The binder covers a patch of β-strands and adjoining loops on hemolysin from Yersinia enterocolitica, where hydrophobic side chains lie among small polar ones and charged residues line the edges. It is a 63-residue minibinder that meets this surface mainly through three strands of its own.

Target sequence: MIIINENKKRRLPTLSIAIMLSVCGISVSHAENIVADGAAPAGQQADIKIEPNISLSVLCSSIMNCGETTTINIQSADKNGLSHNKYTKFDIPHFQDVVILNNILSNEDNGNPNLVNSAAKIILNEVRSPQASLLNGSVALSGQNAHVIIANPSGIDCNGCSFTNMSHLTLTTGVPSFSLNNKLLNFRVIEGEISINRGVKDNSGLNHRMRGGILPILIYFLSQ

Starting binder sequence: DNEIAIHAFPLGGGKIMILIRVLFDPDTDPEDIKETAEALKEIAAKMPDNVDVPINILVAEED

Backbone model:
């Protein structure tokens, strides 16, 4: 089901919609692409809302791909404005897939229930995975602007990724370091690789056209 | 194959984003890419003030 599609492409009868939702609830399985770190403190376990793909060939075509939409209701911002979200997997495997970081206050329409007092200034997505994060789709920010960070010590591999509605983005293979007051200080880089292999025209202000190859580890640029 | 992805989501404050992503095959005529981009920009320009329509255009790499 394409819930985000503003042009109302859904033409199913009401009964068919009910059946499809029931089947998705029962048979949704699950190459889960974004997985919270269940071993993290509860207030740092990523709060993930996944919209199941609808297998409705009559509603989806090669022109209007029915991608997966994943909404991250980012965890509460601390006194420093940091929302710290932990994952064991963070992949966006297909061009048509979108991850939405929801930084809308809980009292607004479509608000994130975790954001009662203030929106985040920094959204840290810390990935602890034996595999690099595959970013082939989009990451978008809803709500107040923030510095978005995706950190995976195992690496980050972008093949046609884009980033929308954010003024600052950090992709890093570093492990975050914090002060005694829980202020994010820097990232300690040990290993890992950041690759950007596909050209992207910059319509969001954060991306530029890039052609294949393996790029140097970004954290040395950002942490030095 | 050319691909188009369209996603709509709230920005807060009653504002909506419609993200349009287009992936062209590597051998696509650059003039067709330009015409598509201009057509999408014209559509975006006609949207109400509370709708933001970012357009991401990508060209696939040759194998």
């Amino acid at each position: 089901m394409i819930i985000i599609n503003e042009n109302k492409k859904r033409r199913l009868p009401t009964l068919s919609i009910a059946i499809m939702l029931s089947v998705c609830g029962i048979s949704v399985s699950h190459a889960e692409n974004i997985v919270a770190d269940g071993a993290a403190p509860a207030g740092q376990q990523a709060d993930i809302k996944i919209e199941p793909n609808i297998s409705l060939s009559v509603l989806c075509s090669s022109i209007m791909n029915c991608g997966e939409t994943t909404t991250i209701n980012i965890q509460s911002a601390d006194k420093n404005g940091l929302s710290h979200n932990k994952y064991t997997k963070f992949d966006i495997p297909h061009f048509q897939d979108v991850v939405i970081l929801n930084n809308i206050l809980s009292n607004e329409d479509n608000g994130n229930p975790n954001l009662v007092n203030s929106a985040a200034k920094i959204i840290l997505n810390e990935v602890r995975s034996p595999q690099a994060s595959l970013l082939n789709g989009s990451v978008a920010l809803s709500g107040q602007n923030a510095h978005v960070i995706i950190a995976n010590p195992s690496g980050i591999d972008c093949n046609g990724c884009s980033f929308t509605n954010m003024s600052h983005l950090t992709l890093t293979t570093g492990v975050p370091s914090f002060s005694l007051n829980n202020k994010l200080l820097n990232f300690r880089v040990i290993e890992g690789e950041i690759s950007i292999n596909r050209g992207v025209k910059d319509n969001s202000g954060l991306n530029h056209r890039m052609r294949g190859g393996i790029l140097p580890i970004l954290i040395y640029f950002l942490s030095q | 194959d050319n691909e188009i992805a369209i996603h709509a989501f709230p920005l807060g404050g009653g504002k909506i984003m419609i993200l349009i992503r287009v992936l062209f095959d590597p051998d696509t005529d650059p003039e067709d890419i330009k015409e598509t981009a201009e057509a999408l920009k014209e559509i975006a320009a006609k949207m109400p003030d509370n709708v933001d329509v970012p357009i991401n255009i990508l060209v696939a790499e040759e194998d």

Initially, the binder's first strand runs from target F95 past V98 and I100 to G143, while its second and third strands face target F95, S162 and T164. All structures and effects on binding come from a model's predictions of the interface, not from measurement.

The first trial makes P54->E in the third strand, where proline rests against target T164. In this variant, the predicted interaction with the target is strengthened, and the mutation is carried forward. The binder shifts, bringing its I57 against target L206, and glutamate adds a hydrogen bond to T164. An acceptor probably suits the threonine hydroxyl better than a nonpolar ring does.

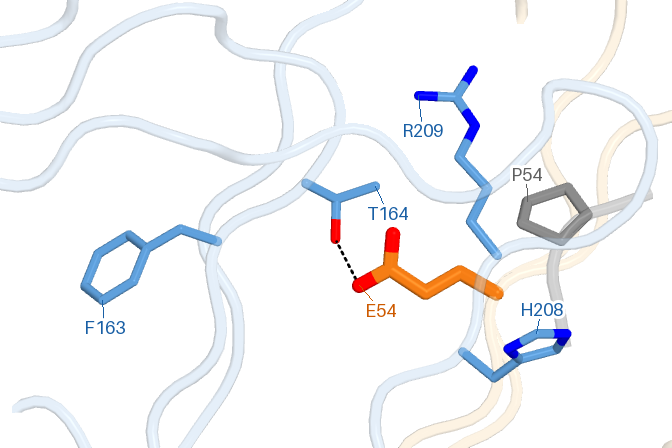
P54->E near target F163 and T164, with the old side chain gray, the new one orange and target residues blue. Throughout, dashed lines are the polar contacts of just the one model drawn; only those that persist from model to model count as bonds in the text.

M47->Q alters a loop residue with no stable target contact. It seems to leave predicted affinity intact and is not kept. Glutamine also finds no steady partner, which may explain the indifference.

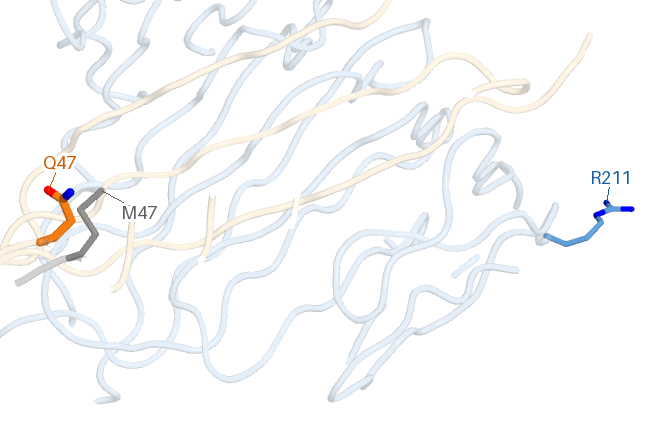
M47->Q with target R211.

G12->Y replaces a first-strand glycine that grazes target E108 and G143: modelled binding holds steady against the best design so far, and glycine stays. Tyrosine lies against target Q144 and forms a backbone hydrogen bond with G143, but binder P10 and L11 lose theirs to target S142 and G143. The gains and losses plausibly cancel.

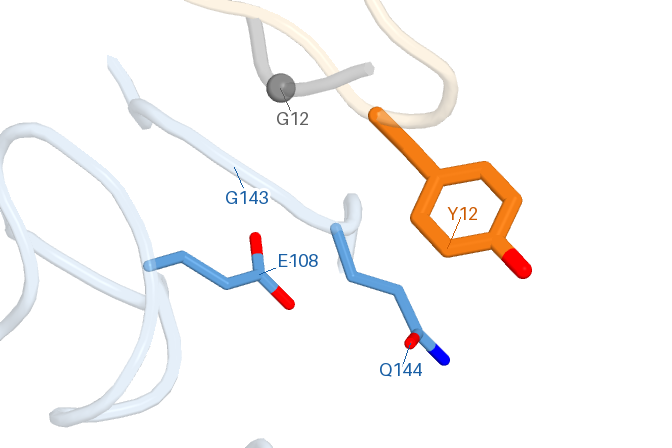
G12->Y with target E108, G143 and Q144.

The next trial combines E3->Q + I6->V + N56->D. In the first strand, E3 contacts target F95 and I6 brushes target N53, L56, L59 and C66; in the third, N56 hydrogen-bonds to target S162. The computed interaction is strengthened, and all three mutations are retained. In a shifted pose, Q3 adds a hydrogen bond to target Q96, V6 only skims C66, and D56 forms a salt bridge with target R198, albeit near the like-charged D202. The new polar pairings may be responsible, but no mutation is tested alone.

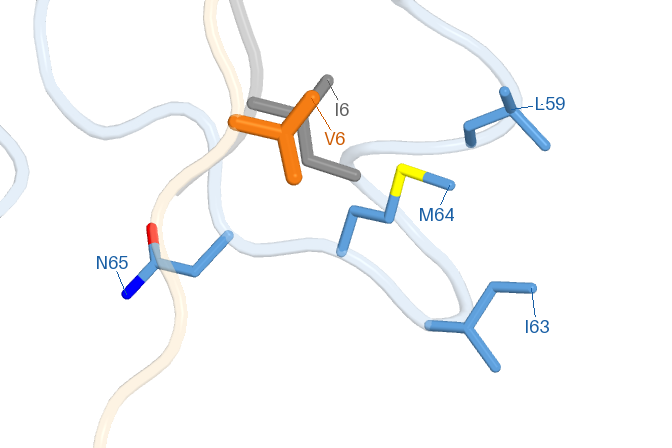
I6->V with target L59, I63, M64 and N65.

R21->F changes a second-strand arginine that hydrogen-bonds to target S138 and the backbone of F95 and G160, while lying against F95 and S162. It seems to diminish predicted affinity greatly and is rejected. Phenylalanine touches target F95, V98 and S138 as the binder moves, but ring packing apparently cannot replace the hydrogen bonds.

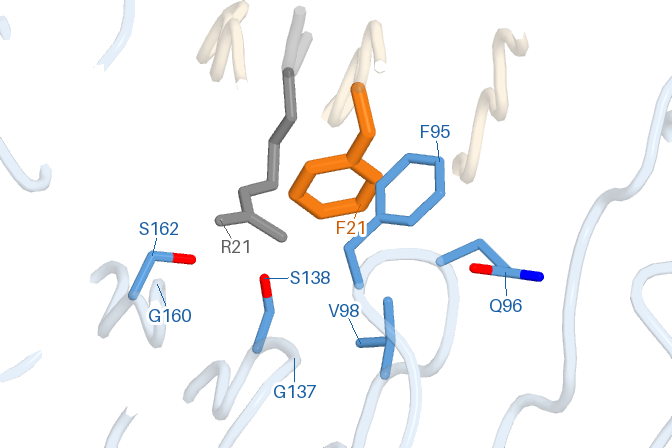
R21->F with target F95, V98, S138 and G160.

L11->F enlarges a first-strand residue that contacts target N165 and pairs with the backbone of G143: predicted binding deteriorates, so leucine remains. Both interactions survive, leaving no clear local explanation, although the pose changes and binder Q3 loses its hydrogen bond to target Q96.

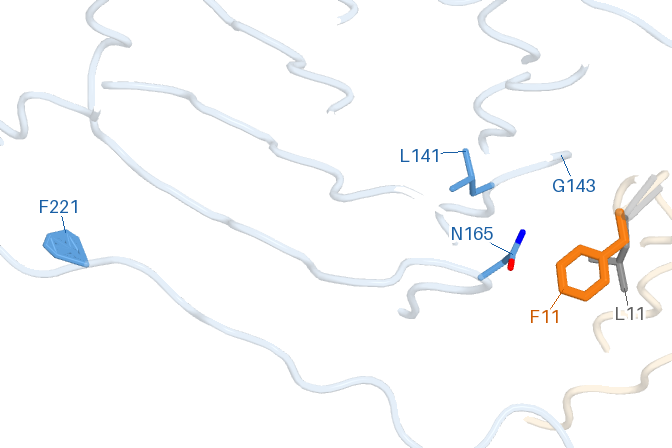
L11->F with target L141, G143, N165 and F221.

R21->L returns to the arginine that links target F95, S138 and G160. The modelled interaction is severely weakened, and the variant is dropped. Leucine retains only the packing against F95, suggesting again that this site needs hydrogen-bond donors.

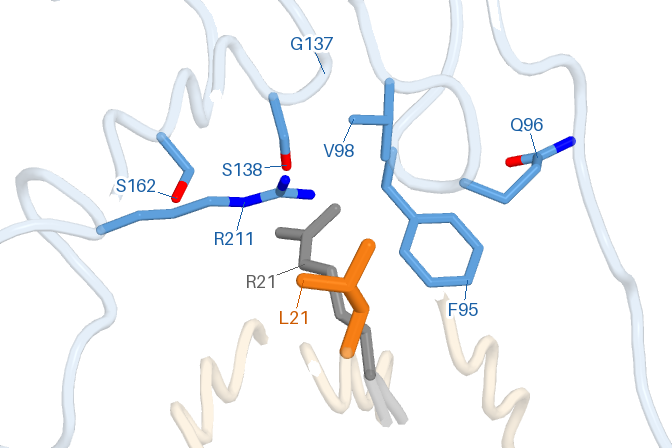
R21->L with target F95, S138 and S162.

A5->N replaces a first-strand alanine tucked against target F95 and Q96. It appears to lower computed affinity sharply and is discarded. Asparagine keeps Q96 but loses F95 as the binder shifts. A methyl group probably fits beside that aromatic ring where a larger, polar amide cannot.

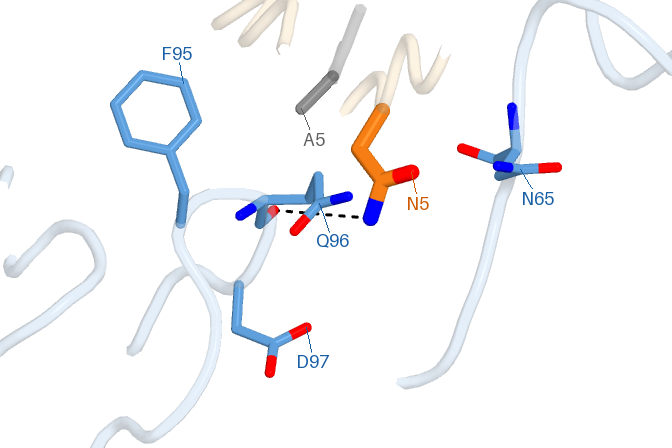
A5->N with target F95, Q96 and D97.

F9->W expands the first-strand ring seated on target I100, A140 and T164: predicted binding falls far below that of the best design so far, which stands. Tryptophan keeps these partners and hydrogen-bonds to target S142, but binder P10 leaves target I104 and the bond from binder Q3 to target Q96 breaks. Accommodating the indole may displace the rest of the strand.

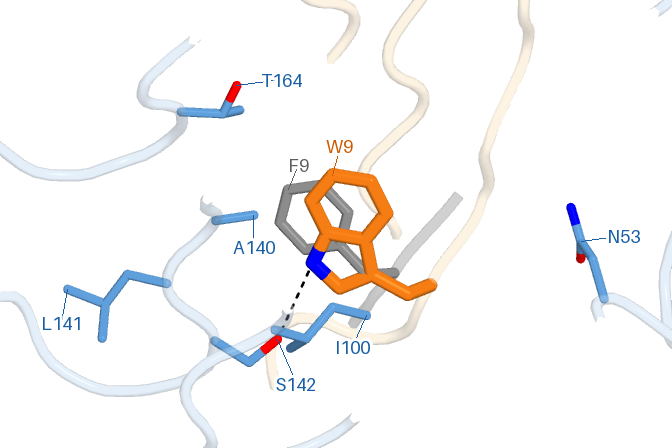
F9->W with target I100, A140, S142 and T164.

F9->M puts a flexible chain in place of the same ring on target I100, A140 and T164. The predicted interaction is greatly weakened, and phenylalanine stays. Methionine reaches target L141 and S142 but gives up T164. The site seems to require a particular shape as well as hydrophobicity.

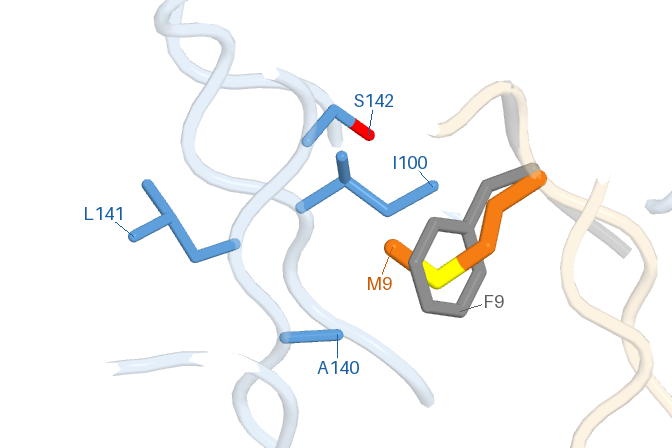
F9->M with target I100, A140, L141 and S142, the old binder superimposed on the new pose.

G13->R adds a charge at a loop glycine in glancing contact with target E108. It seems to leave modelled affinity unchanged and is not adopted. Arginine forms a salt bridge with E108, whose benefit may be offset by the cost of desolvating and ordering a long side chain.

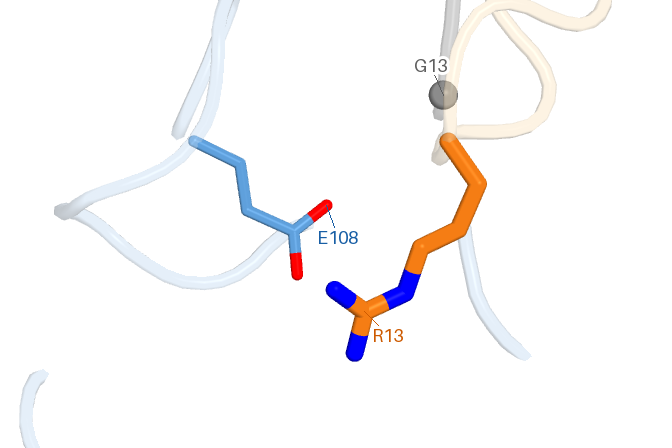
G13->R with target E108.

R21->V substitutes a short, branched residue for the arginine bonded to target F95, S138 and G160: computed binding deteriorates steeply, and arginine is retained. Valine touches only F95. Nonpolar replacements of different shapes thus share one defect, the missing hydrogen bonds, which likely outweighs any relief from repulsion by nearby target R198.

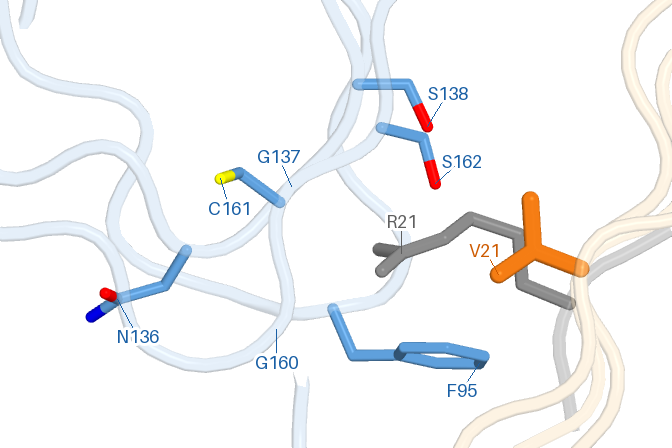
R21->V with target F95, S138, G160 and S162.

A8->P changes a first-strand alanine that touches target L56. In this variant the predicted interaction is strengthened, and it becomes the best design so far. Proline has no persistent target contact, but the pose adjusts and binder F9 gains target L141. The effect may be indirect, with proline restricting the backbone next to that ring.

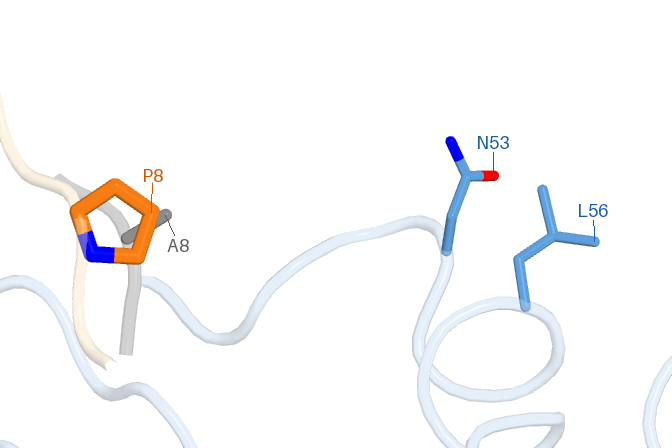
A8->P with target N53 and L56.

I4->M replaces a first-strand isoleucine that only brushes target F95 and Q96. It seems to reduce predicted affinity substantially and is set aside. Methionine reaches target M64, while binder F9 loses target L141 and T164, and binder M17 also leaves T164. The new contact may draw the binder away from a better position.

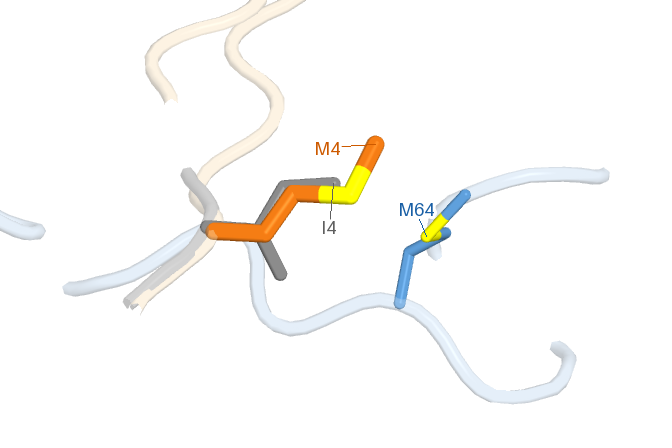
I4->M with target M64, the old binder superimposed on the new pose.

I4->Q + F9->Y + I55->L alters the isoleucine near target F95 and Q96, the ring on target A140, L141 and T164, and a third-strand residue without a steady partner. Modelled binding deteriorates greatly, and none of the mutations is kept. The variant cannot be placed reliably on the target, so its contacts are unknown and no single mutation can be blamed.

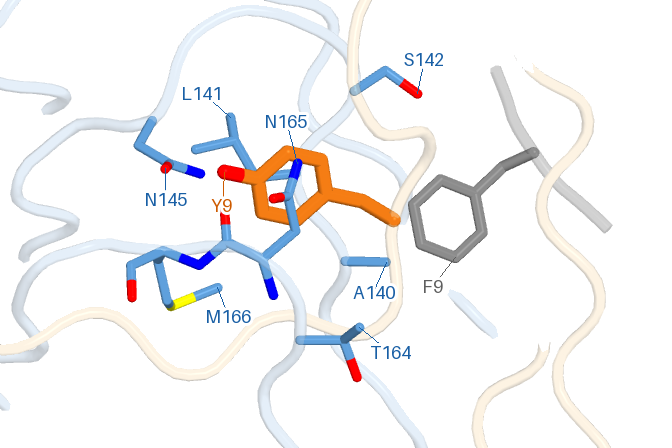
F9->Y with target A140, L141 and T164, the variant superimposed on the earlier design's pose.

I57->W enlarges a third-strand residue that now has no lasting target contact. The computed interaction is weakened, so isoleucine stays. Tryptophan hydrogen-bonds to target S204, but binder Q3 loses target F95 and Q96 in the altered pose, apparently an unfavorable exchange.

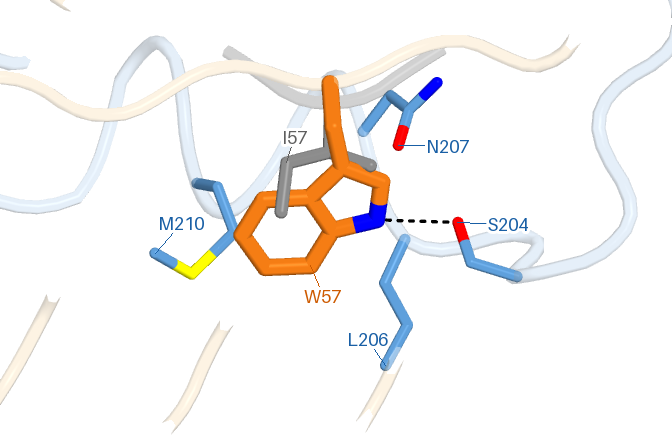
I57->W with target S204, L206, N207 and M210.

H7->T shortens a first-strand residue that lies on target V98 and hydrogen-bonds to the backbone of Q96. It appears to diminish predicted affinity and is rejected. Threonine preserves the V98 contact but not the hydrogen bond, probably because its hydroxyl lacks the reach of the imidazole.

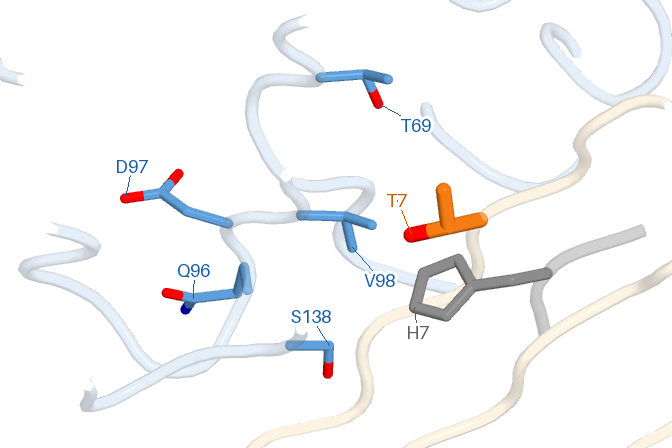
H7->T with target Q96, D97 and V98.

F9->L removes the aromatic ring from target A140, L141 and T164: predicted binding is far poorer than in the best design so far, and the mutation is dropped. Like methionine, leucine contacts target I100, A140, L141 and S142 but misses T164, and binder A5 and P10 lose target F95 and I104, respectively. The phenyl ring's shape again seems to help position the strand.

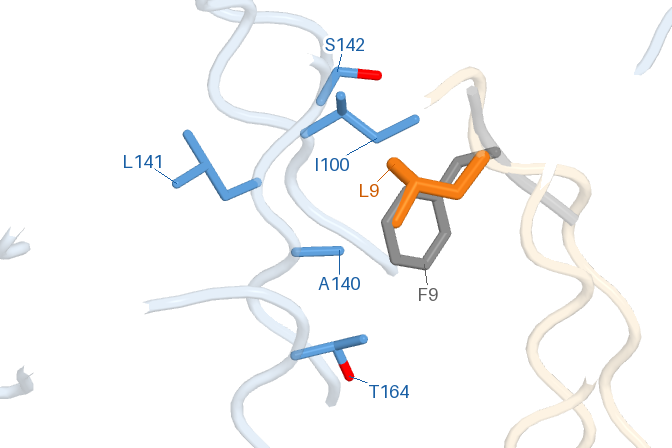
F9->L with target I100, A140, L141, S142 and T164.

The best design overall carries E3->Q + I6->V + A8->P + P54->E + N56->D. It is predicted to bind far better than the starting design, and its interface is modelled with confidence.

Final binder sequence: DNQIAVHPFPLGGGKIMILIRVLFDPDTDPEDIKETAEALKEIAAKMPDNVDVEIDILVAEED

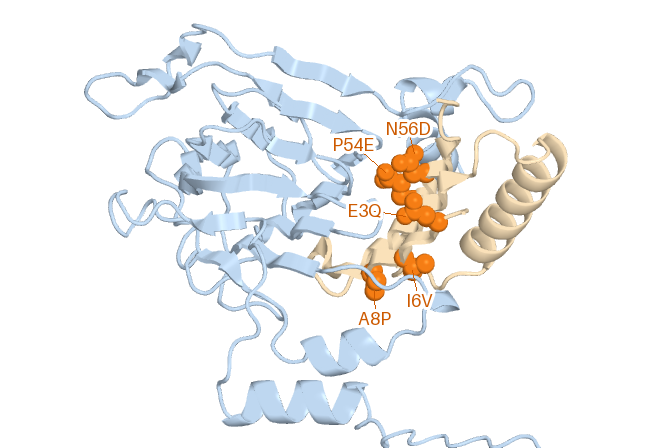
The final complex, with the target pale blue, the binder pale orange and side chains that differ from the start as orange spheres.

Against this target, the predictions favor an interface carried by binder R21, F9 and A5. Position 21 needs a long hydrogen-bond donor for target S138 and the backbone of F95 and G160, position 9 a phenyl ring across target A140, L141 and T164, and position 5 a small nonpolar group beside target F95. Histidine at binder position 7, proline at 8 and glutamate at 54 support this core, and isoleucine at 4 and leucine at 11 are best left alone. Binder Q3 and D56, facing target Q96 and R198, are favored as part of a set with V6. The predictions argue against nonpolar replacements for R21, reshaping F9, and added bulk at positions 5, 11 or 57. A new peripheral contact is expected to offer little when it costs established ones.